Client: The target is an NlpC/P60 domain-containing protein from Methylobacterium: MHWSADYIGLPWQVGGLTRDGIACWGLARLVYAECLGIPVPDYAAAVPSLEERAEIAGIFAEATSSSGPWHEVGAADAAEFDILVFRRAGLAHHVGIAIGAGRMLHIDTGQDSCLVDYTAGRWASRLVGVYAHKARILDAVMAA

The starting minibinder is: MRPEDMSYMELAEYALRKFVKDKRVSPEAYQHLRRIVRHDRDKLSQEYLDLYEQLEAVYEAQQ

Computed backbone of the complex, before any changes:
Amino acid sequence: MHWSADYIGLPWQVGGLTRDGIACWGLARLVYAECLGIPVPDYAAAVPSLEERAEIAGIFAEATSSSGPWHEVGAADAAEFDILVFRRAGLAHHVGIAIGAGRMLHIDTGQDSCLVDYTAGRWASRLVGVYAHKARILDAVMAA
Amino acid sequence: MRPEDMSYMELAEYALRKFVKDKRVSPEAYQHLRRIVRHDRDKLSQEYLDLYEQLEAVYEAQQ
Repeated sequence: MHWSADYIGLPWQVGGLTRDGIACWGLARLVYAECLGIPVPDYAAAVPSLEERAEIAGIFAEATSSSGPWHEVGAADAAEFDILVFRRAGLAHHVGIAIGAGRMLHIDTGQDSCLVDYTAGRWASRLVGVYAHKARILDAVMAA
Repeated sequence: MRPEDMSYMELAEYALRKFVKDKRVSPEAYQHLRRIVRHDRDKLSQEYLDLYEQLEAVYEAQQ
């Protein structure tokens, strides 16, 4: 069974970090910790207002800088576990976790977590970047 | 510097040198390195691109 099956149907909660209530970055963090053993900071701190959501985008921009652990890759080359970043209304951003074949695991506000095709529908025109974590290369180097 | 302390691109270059020297690269590792060149070619040094061409040869020899 694919690993994403363990993460379908989780209940949404603002700023949530656990299986009992989770938000989009919390879901990515949970997957990275449990599936990959990679600690990822809570870039979307427990959260409050719409104005503070714009700061989340700035914090993620720092984590994707040349000194951070994430590197942008081409959308056509998105691979399993890459982070997909989407624009929403205003400056707020949304994230999902790629599972291959143009599909992602994600959780949207007020809905349980699920798999969706991000190459069509509401998310296709909103994709602003795809990011790979350095540990995917590090693991390959250390295994050899 | 230890690999675990490197940035993403430092690791990518380290991995290229290692896999070229070892003459062995897994398909997954190869795809991670290939997509960097596909996305960032204009930002990469000629030294990096020359190493990548050697990695291509390593991968092809394994097929």

Where do they meet?

Consultant: The site includes a largely hydrophobic target helix from K134 to M142, strand residues such as H71 and A132, and an acidic region with E72, D77 and D82 around V73. Here, residues numbered up to 63 are the binder's, and higher numbers are the target's. All the structures and binding outcomes are computed, and none is measured.

Client: Take P3T, E4D, M6L and I36M. P3 rests on target M142, M6 has a backbone hydrogen bond to K134, and E4 and I36 only graze the target.

Consultant: This mutant is strongly disfavored by the calculation. T3 meets L138 instead of M142, L6 keeps the hydrogen bond, and M36 finds no steady partner. These small changes don't explain the drop.

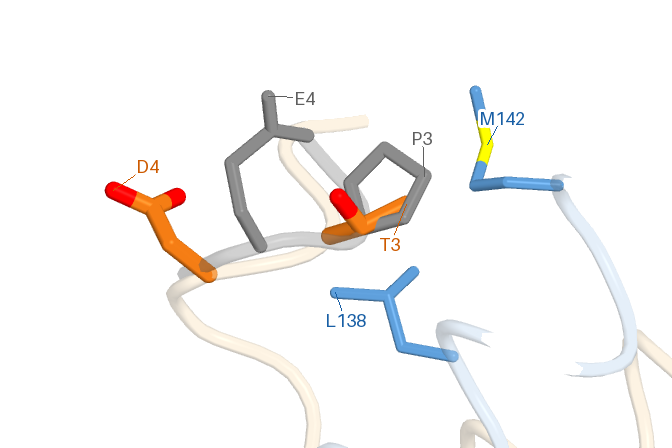
P3T and E4D near L138 and M142, with old side chains gray, new ones orange and target residues blue. Dashes in these pictures mark polar contacts in a single prediction; only those that persist from model to model count as bonds in the text.

Client: What about P3F, F19Y, R38K and H39N? P3 touches M142, F19 lies on A140 and V141, R38 pairs with D77, and H39 covers V73 and G74.

Consultant: They are predicted to weaken binding greatly. F3 moves to K134, A135 and L138, K38 keeps the salt bridge, and N39 makes little contact. Y19 hydrogen-bonds to the target backbone, while Y14 and K18 leave V141. Uncovering that hydrophobic residue may be costly.

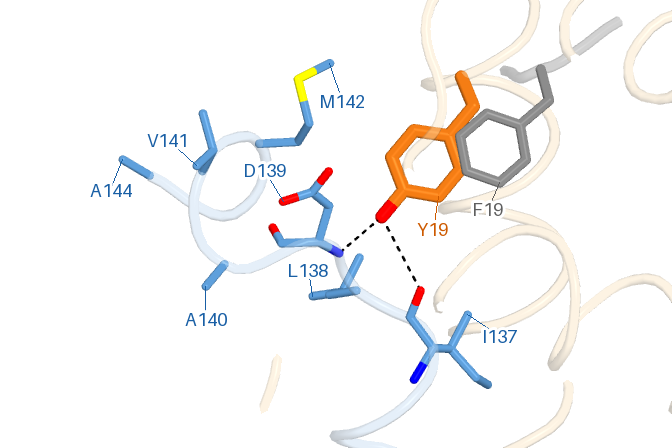
F19Y beside target I137, D139, V141 and M142.

Client: And F19L, D22E, H32Q and H39R? F19 and H39 sit as before, H32 leans on target R136, and D22 has no steady partner.

Consultant: Predicted binding is about unchanged, so the starting design remains the current lead. R39 forms a salt bridge with E72, but L19 and Q32 only skim the target helix. A gain and a loss may cancel.

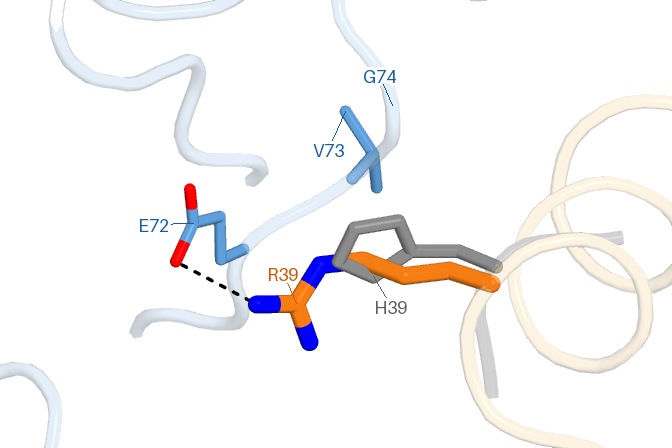
H39R beside target E72, V73 and G74.

Client: How do A15T and R35E fare? A15 brushes I137 and V141. R35 lies against V73 and D77, hydrogen-bonds to the D77 backbone and pairs with D82.

Consultant: The modelled interface deteriorates sharply, with no reliable placement of the binder. A glutamate facing two aspartates is probably repelled, though A15T may contribute.

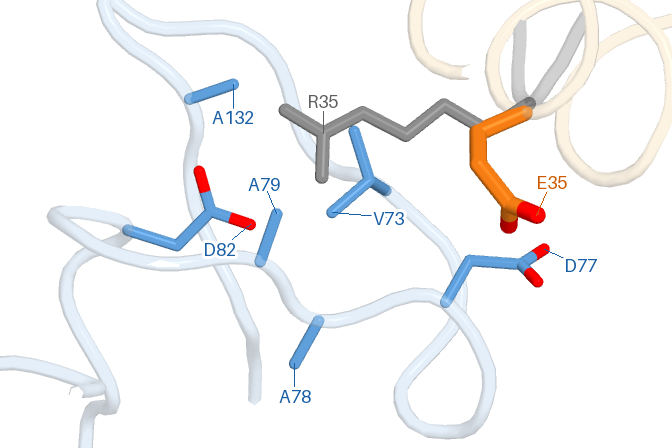
R35E overlaid on the earlier pose, near target D77 and D82.

Client: Consider P3F, E4D, Y8F and R35H. Besides the positions already described, this changes Y8, which nestles among H71, A132, H133, K134 and I137.

Consultant: The mutant is expected to be a much weaker binder, and its position is uncertain. Histidine, shorter and mostly neutral, probably cannot replace arginine at D82, but its effect isn't isolated.

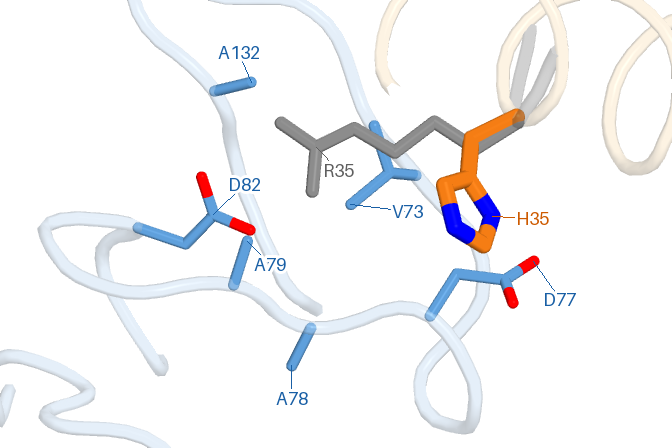
R35H overlaid on the earlier pose, near target V73, D77 and D82.

Client: What of S7T, Y8F, A12L and H39K? S7 grazes S66 and K134, A12 grazes I137, and Y8 and H39 have their original contacts.

Consultant: The modelled interaction gets weaker. K39 pairs with E72 and I36 gains packing, but F8 loses A132 and H133, M9 leaves H71, and F19 leaves A140. Those losses may outweigh the new charge pair.

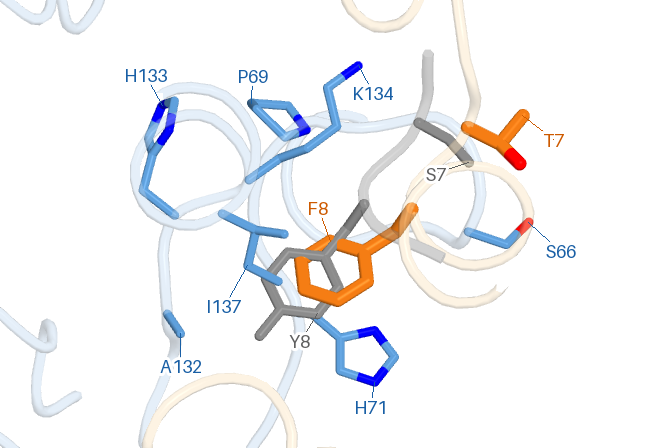
Y8F and S7T near target S66, H71, A132 and H133.

Client: Suppose H32W and H39S replace the histidines on R136 and on V73 and G74.

Consultant: The calculation heavily disfavors that pair. S39 hydrogen-bonds to the G74 backbone, and W32 settles on I137 and V141, which Y8 and K18 respectively lose. The bulky indole may displace useful packing.

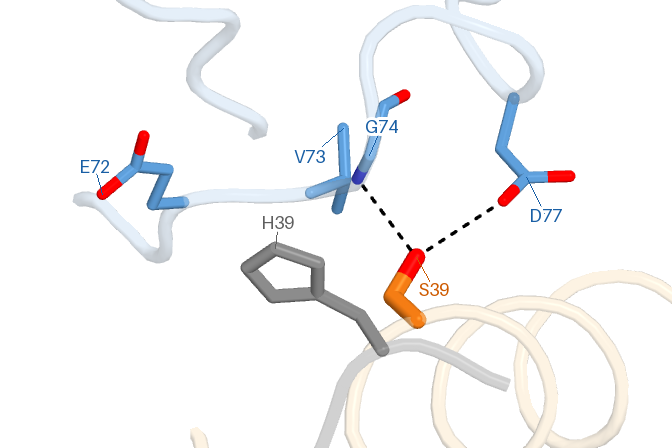
H39S near target V73 and G74.

Client: How about Y8Q, L11Y, K18I and F19I? Y8 sits by H71, L11 on K134 and L138, K18 on V141 and A144, and F19 on A140 and V141.

Consultant: Binding is predicted to weaken severely, and no trustworthy arrangement emerges. Reshaping so much of the binder's first helix probably spoils its fit, with no single mutation identifiable as the cause.

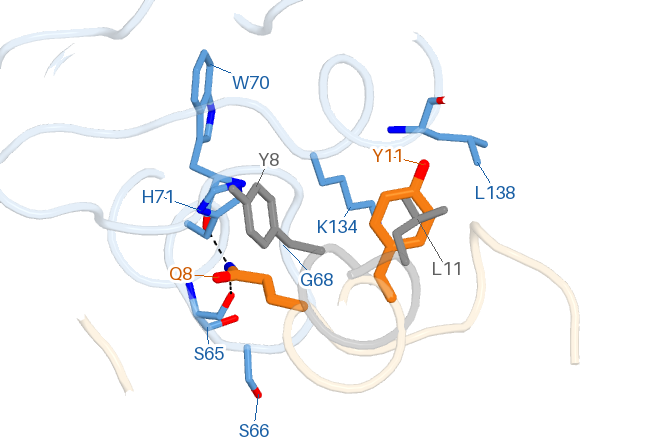
Y8Q and L11Y overlaid on the earlier pose, near target H71, K134 and L138.

Client: And F19Y with H39A, changing the rings that rest on V141 and V73?

Consultant: The modelled interaction gets much weaker. Y19 still touches V141 and hydrogen-bonds to the A140 and V141 backbone, while A39 keeps only V73. The new bonds may not repay the cost of taking a hydroxyl out of water, or the smaller alanine may be responsible.

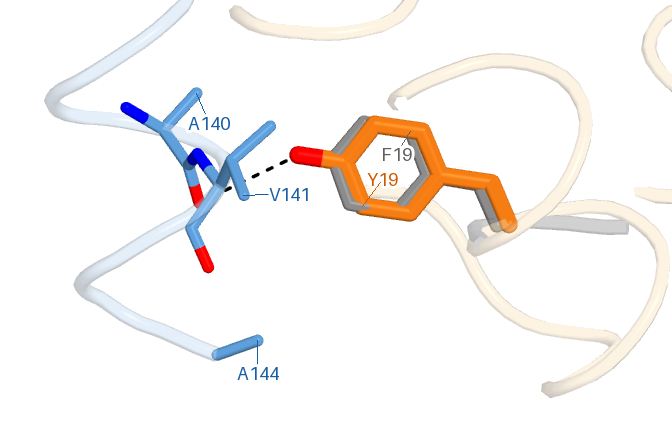
F19Y beside target A140, V141 and A144.

Client: What happens with M9L and R35G? M9 touches H71, and R35 bridges to D82.

Consultant: This is expected to be a far weaker binder. L9 keeps H71, G35 makes a backbone hydrogen bond with G74, and Q31 and R34 pick up contacts nearby. Apparently these cannot replace the arginine's packing and salt bridge, and glycine may also loosen the helix.

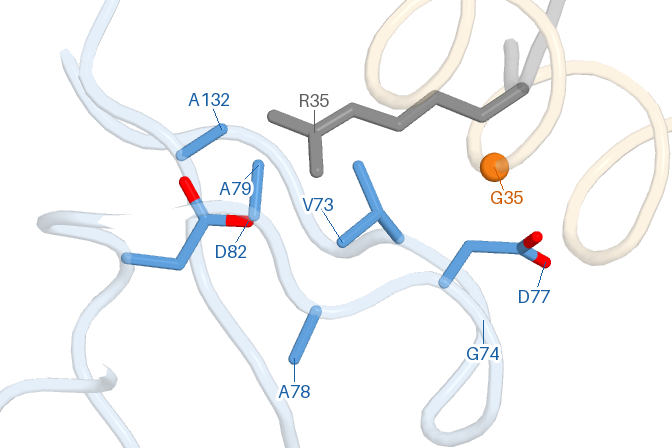
R35G near target G74, D77 and D82.

Client: Take S7N and H39R. S7 lightly touches S66 and K134, and H39 lies on V73 and G74.

Consultant: The modelled interface improves, and this mutant becomes the current lead. R39 keeps V73 and adds a salt bridge with E72, while N7 merely brushes S66. The long, positive side chain is the likelier cause, although both mutations carry forward.

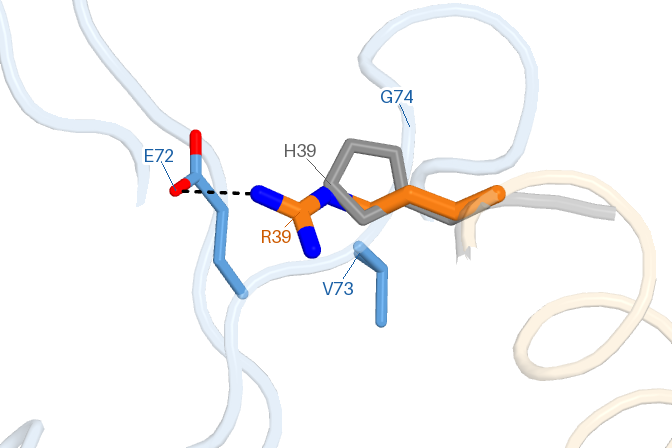
H39R with target E72, V73 and G74.

Client: On that lead, what do F19L and H32Q do? F19 contacts A140 and V141, and H32 contacts R136.

Consultant: They are predicted to weaken binding. Both new side chains make only glancing contact, and K18 loses A144. This supports the idea that their lost packing offsets H39R in the earlier mutant containing all three.

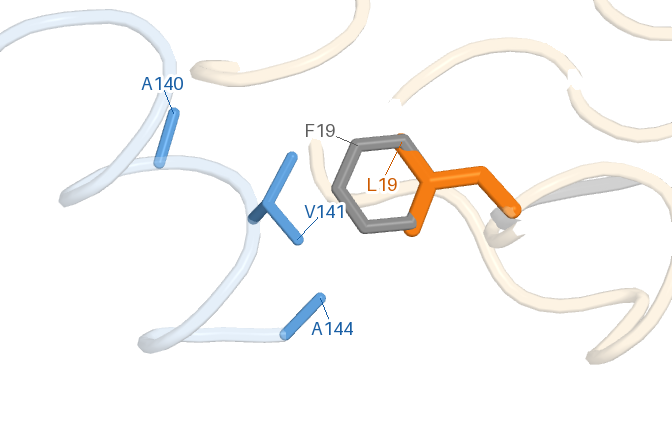
F19L near target A140, V141 and A144.

Client: What about A15G, H32Q, I36V and R38N? A15 and I36 skim I137, H32 leans on R136, and R38 pairs with D77.

Consultant: The calculation favors this mutant, so all four join the current lead. Q32 now rests on I137, N38 hydrogen-bonds to D77, and R34 takes over the salt bridge. K18 trades its packing for a hydrogen bond to the V141 backbone. Smaller residues at 15 and 36 may let Q32 settle differently, but no mutation can be credited alone.

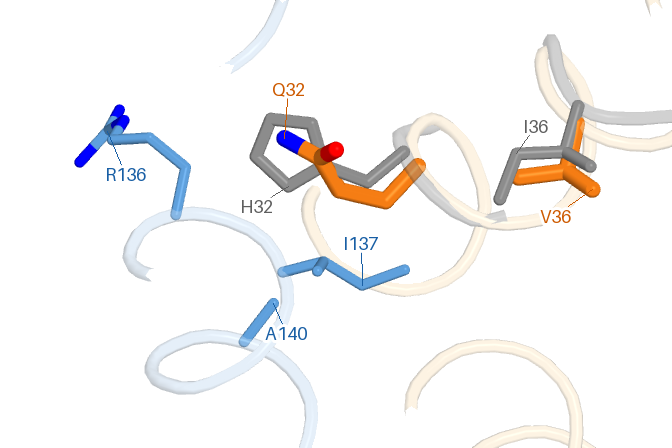
H32Q and I36V near target R136, I137 and A140.

Client: And E4K, A12N, Y14W and D40N? E4 and A12 make faint contact, Y14 lies on V141, and D40 hydrogen-bonds to H71.

Consultant: They are strongly disfavored by the calculation, which yields no dependable complex. Crowding at V141 or altered bonding to H71 is plausible, but there are no contacts to judge by.

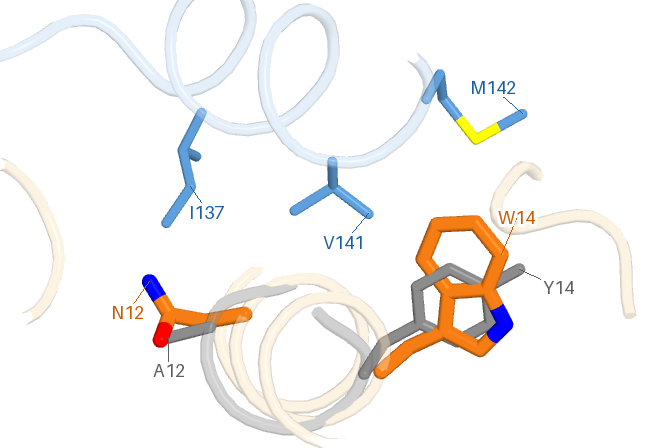
Y14W and A12N overlaid on the earlier pose, near target I137, V141 and M142.

Client: How do E4K and Y8V fare? E4 grazes K134 and L138, and Y8 fills the space between H71 and I137.

Consultant: The modelled interface deteriorates greatly, and the binder shifts. V8 retains only H71 and K134, M9 and D40 let go of H71, and N38 loses its bond to D77. Valine may underfill the space, and K4 may be repelled by target K134.

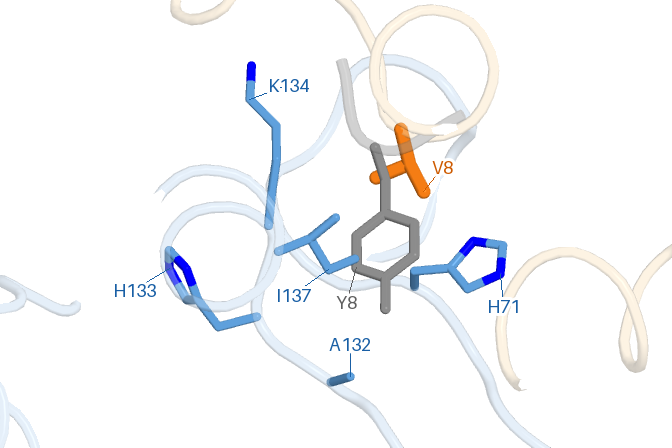
Y8V among target H71, A132, H133, K134 and I137.

Client: Consider M6E, G15Y, R34K and R35E. M6 bonds to K134 through the backbone, G15 brushes V141, and the arginines pair with D77 and D82.

Consultant: A much weaker binder is expected, with no convincing placement. Glutamate at 35 again probably faces repulsion, and tyrosine may not fit where glycine sits.

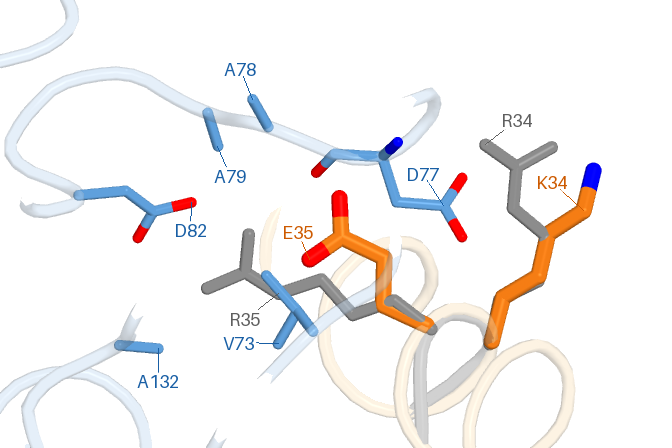
R35E and R34K overlaid on the earlier pose, near target D77 and D82.

Client: What of Y8V, A12L, D22E and R39A? Y8 spans H71 to I137, R39 pairs with E72, and A12 and D22 make little or no contact.

Consultant: The modelled interaction holds about level, and the current lead stays. V8 keeps H71, K134 and I137, while A39 gives up the salt bridge. New packing by E4 on L138, L11 on K134 and E28 on A140 may compensate. So Y8V can be tolerated, and its earlier result may depend on being paired with E4K.

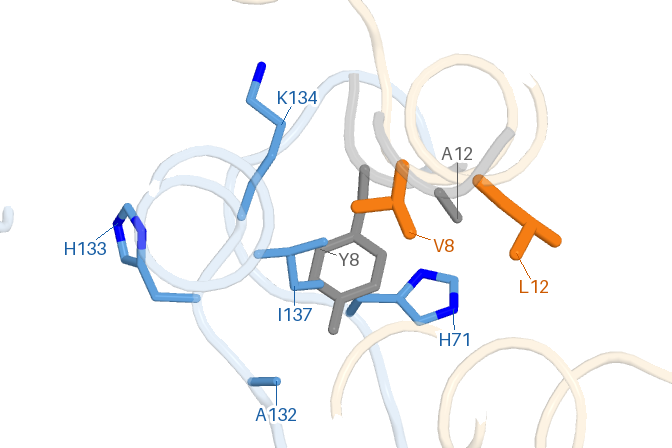
Y8V and A12L near target H71, K134 and I137.

Client: Which design comes out best overall?

Consultant: The one carrying S7N, A15G, H32Q, I36V, R38N and H39R. It is predicted to bind more strongly than the start, with a confidently modelled interface. Its sequence is: MRPEDMNYMELAEYGLRKFVKDKRVSPEAYQQLRRVVNRDRDKLSQEYLDLYEQLEAVYEAQQ

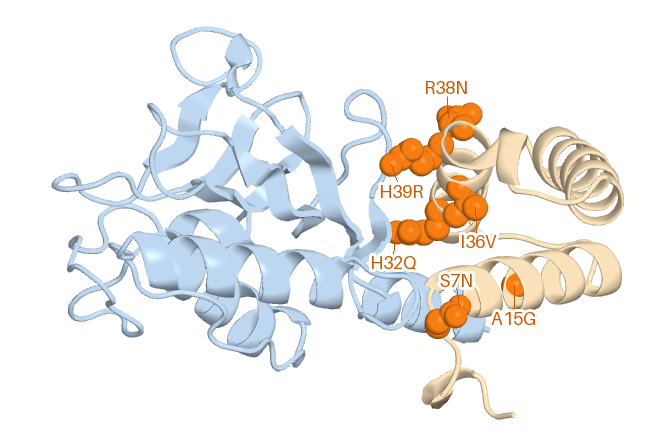
The final complex, with the target pale blue, the binder pale orange and side chains that differ from the start as orange spheres.

Client: What does this target want from a binder?

Consultant: The predictions favor positive and hydrogen-bonding side chains facing the acidic region: R35 at D82, R34 and N38 at D77, and R39 at E72. Every mutant replacing R35 is strongly disfavored, though each has other mutations too. The R39 salt bridge appears helpful but dispensable.

Along the target helix, they favor hydrophobic packing, with L11 on I137 and L138 and the rings of Y14 and F19 on V141. Y8, M9 and D40 surround H71, and tyrosine makes the broadest contact seen at position 8. Q32 suits I137 in the company of small residues at 15 and 36.

The predictions argue against an acidic or short residue at 35 and, more tentatively, against replacing F19, tryptophan at 32 or lysine at 4. They also suggest that a new hydrogen bond often fails to make up for lost packing.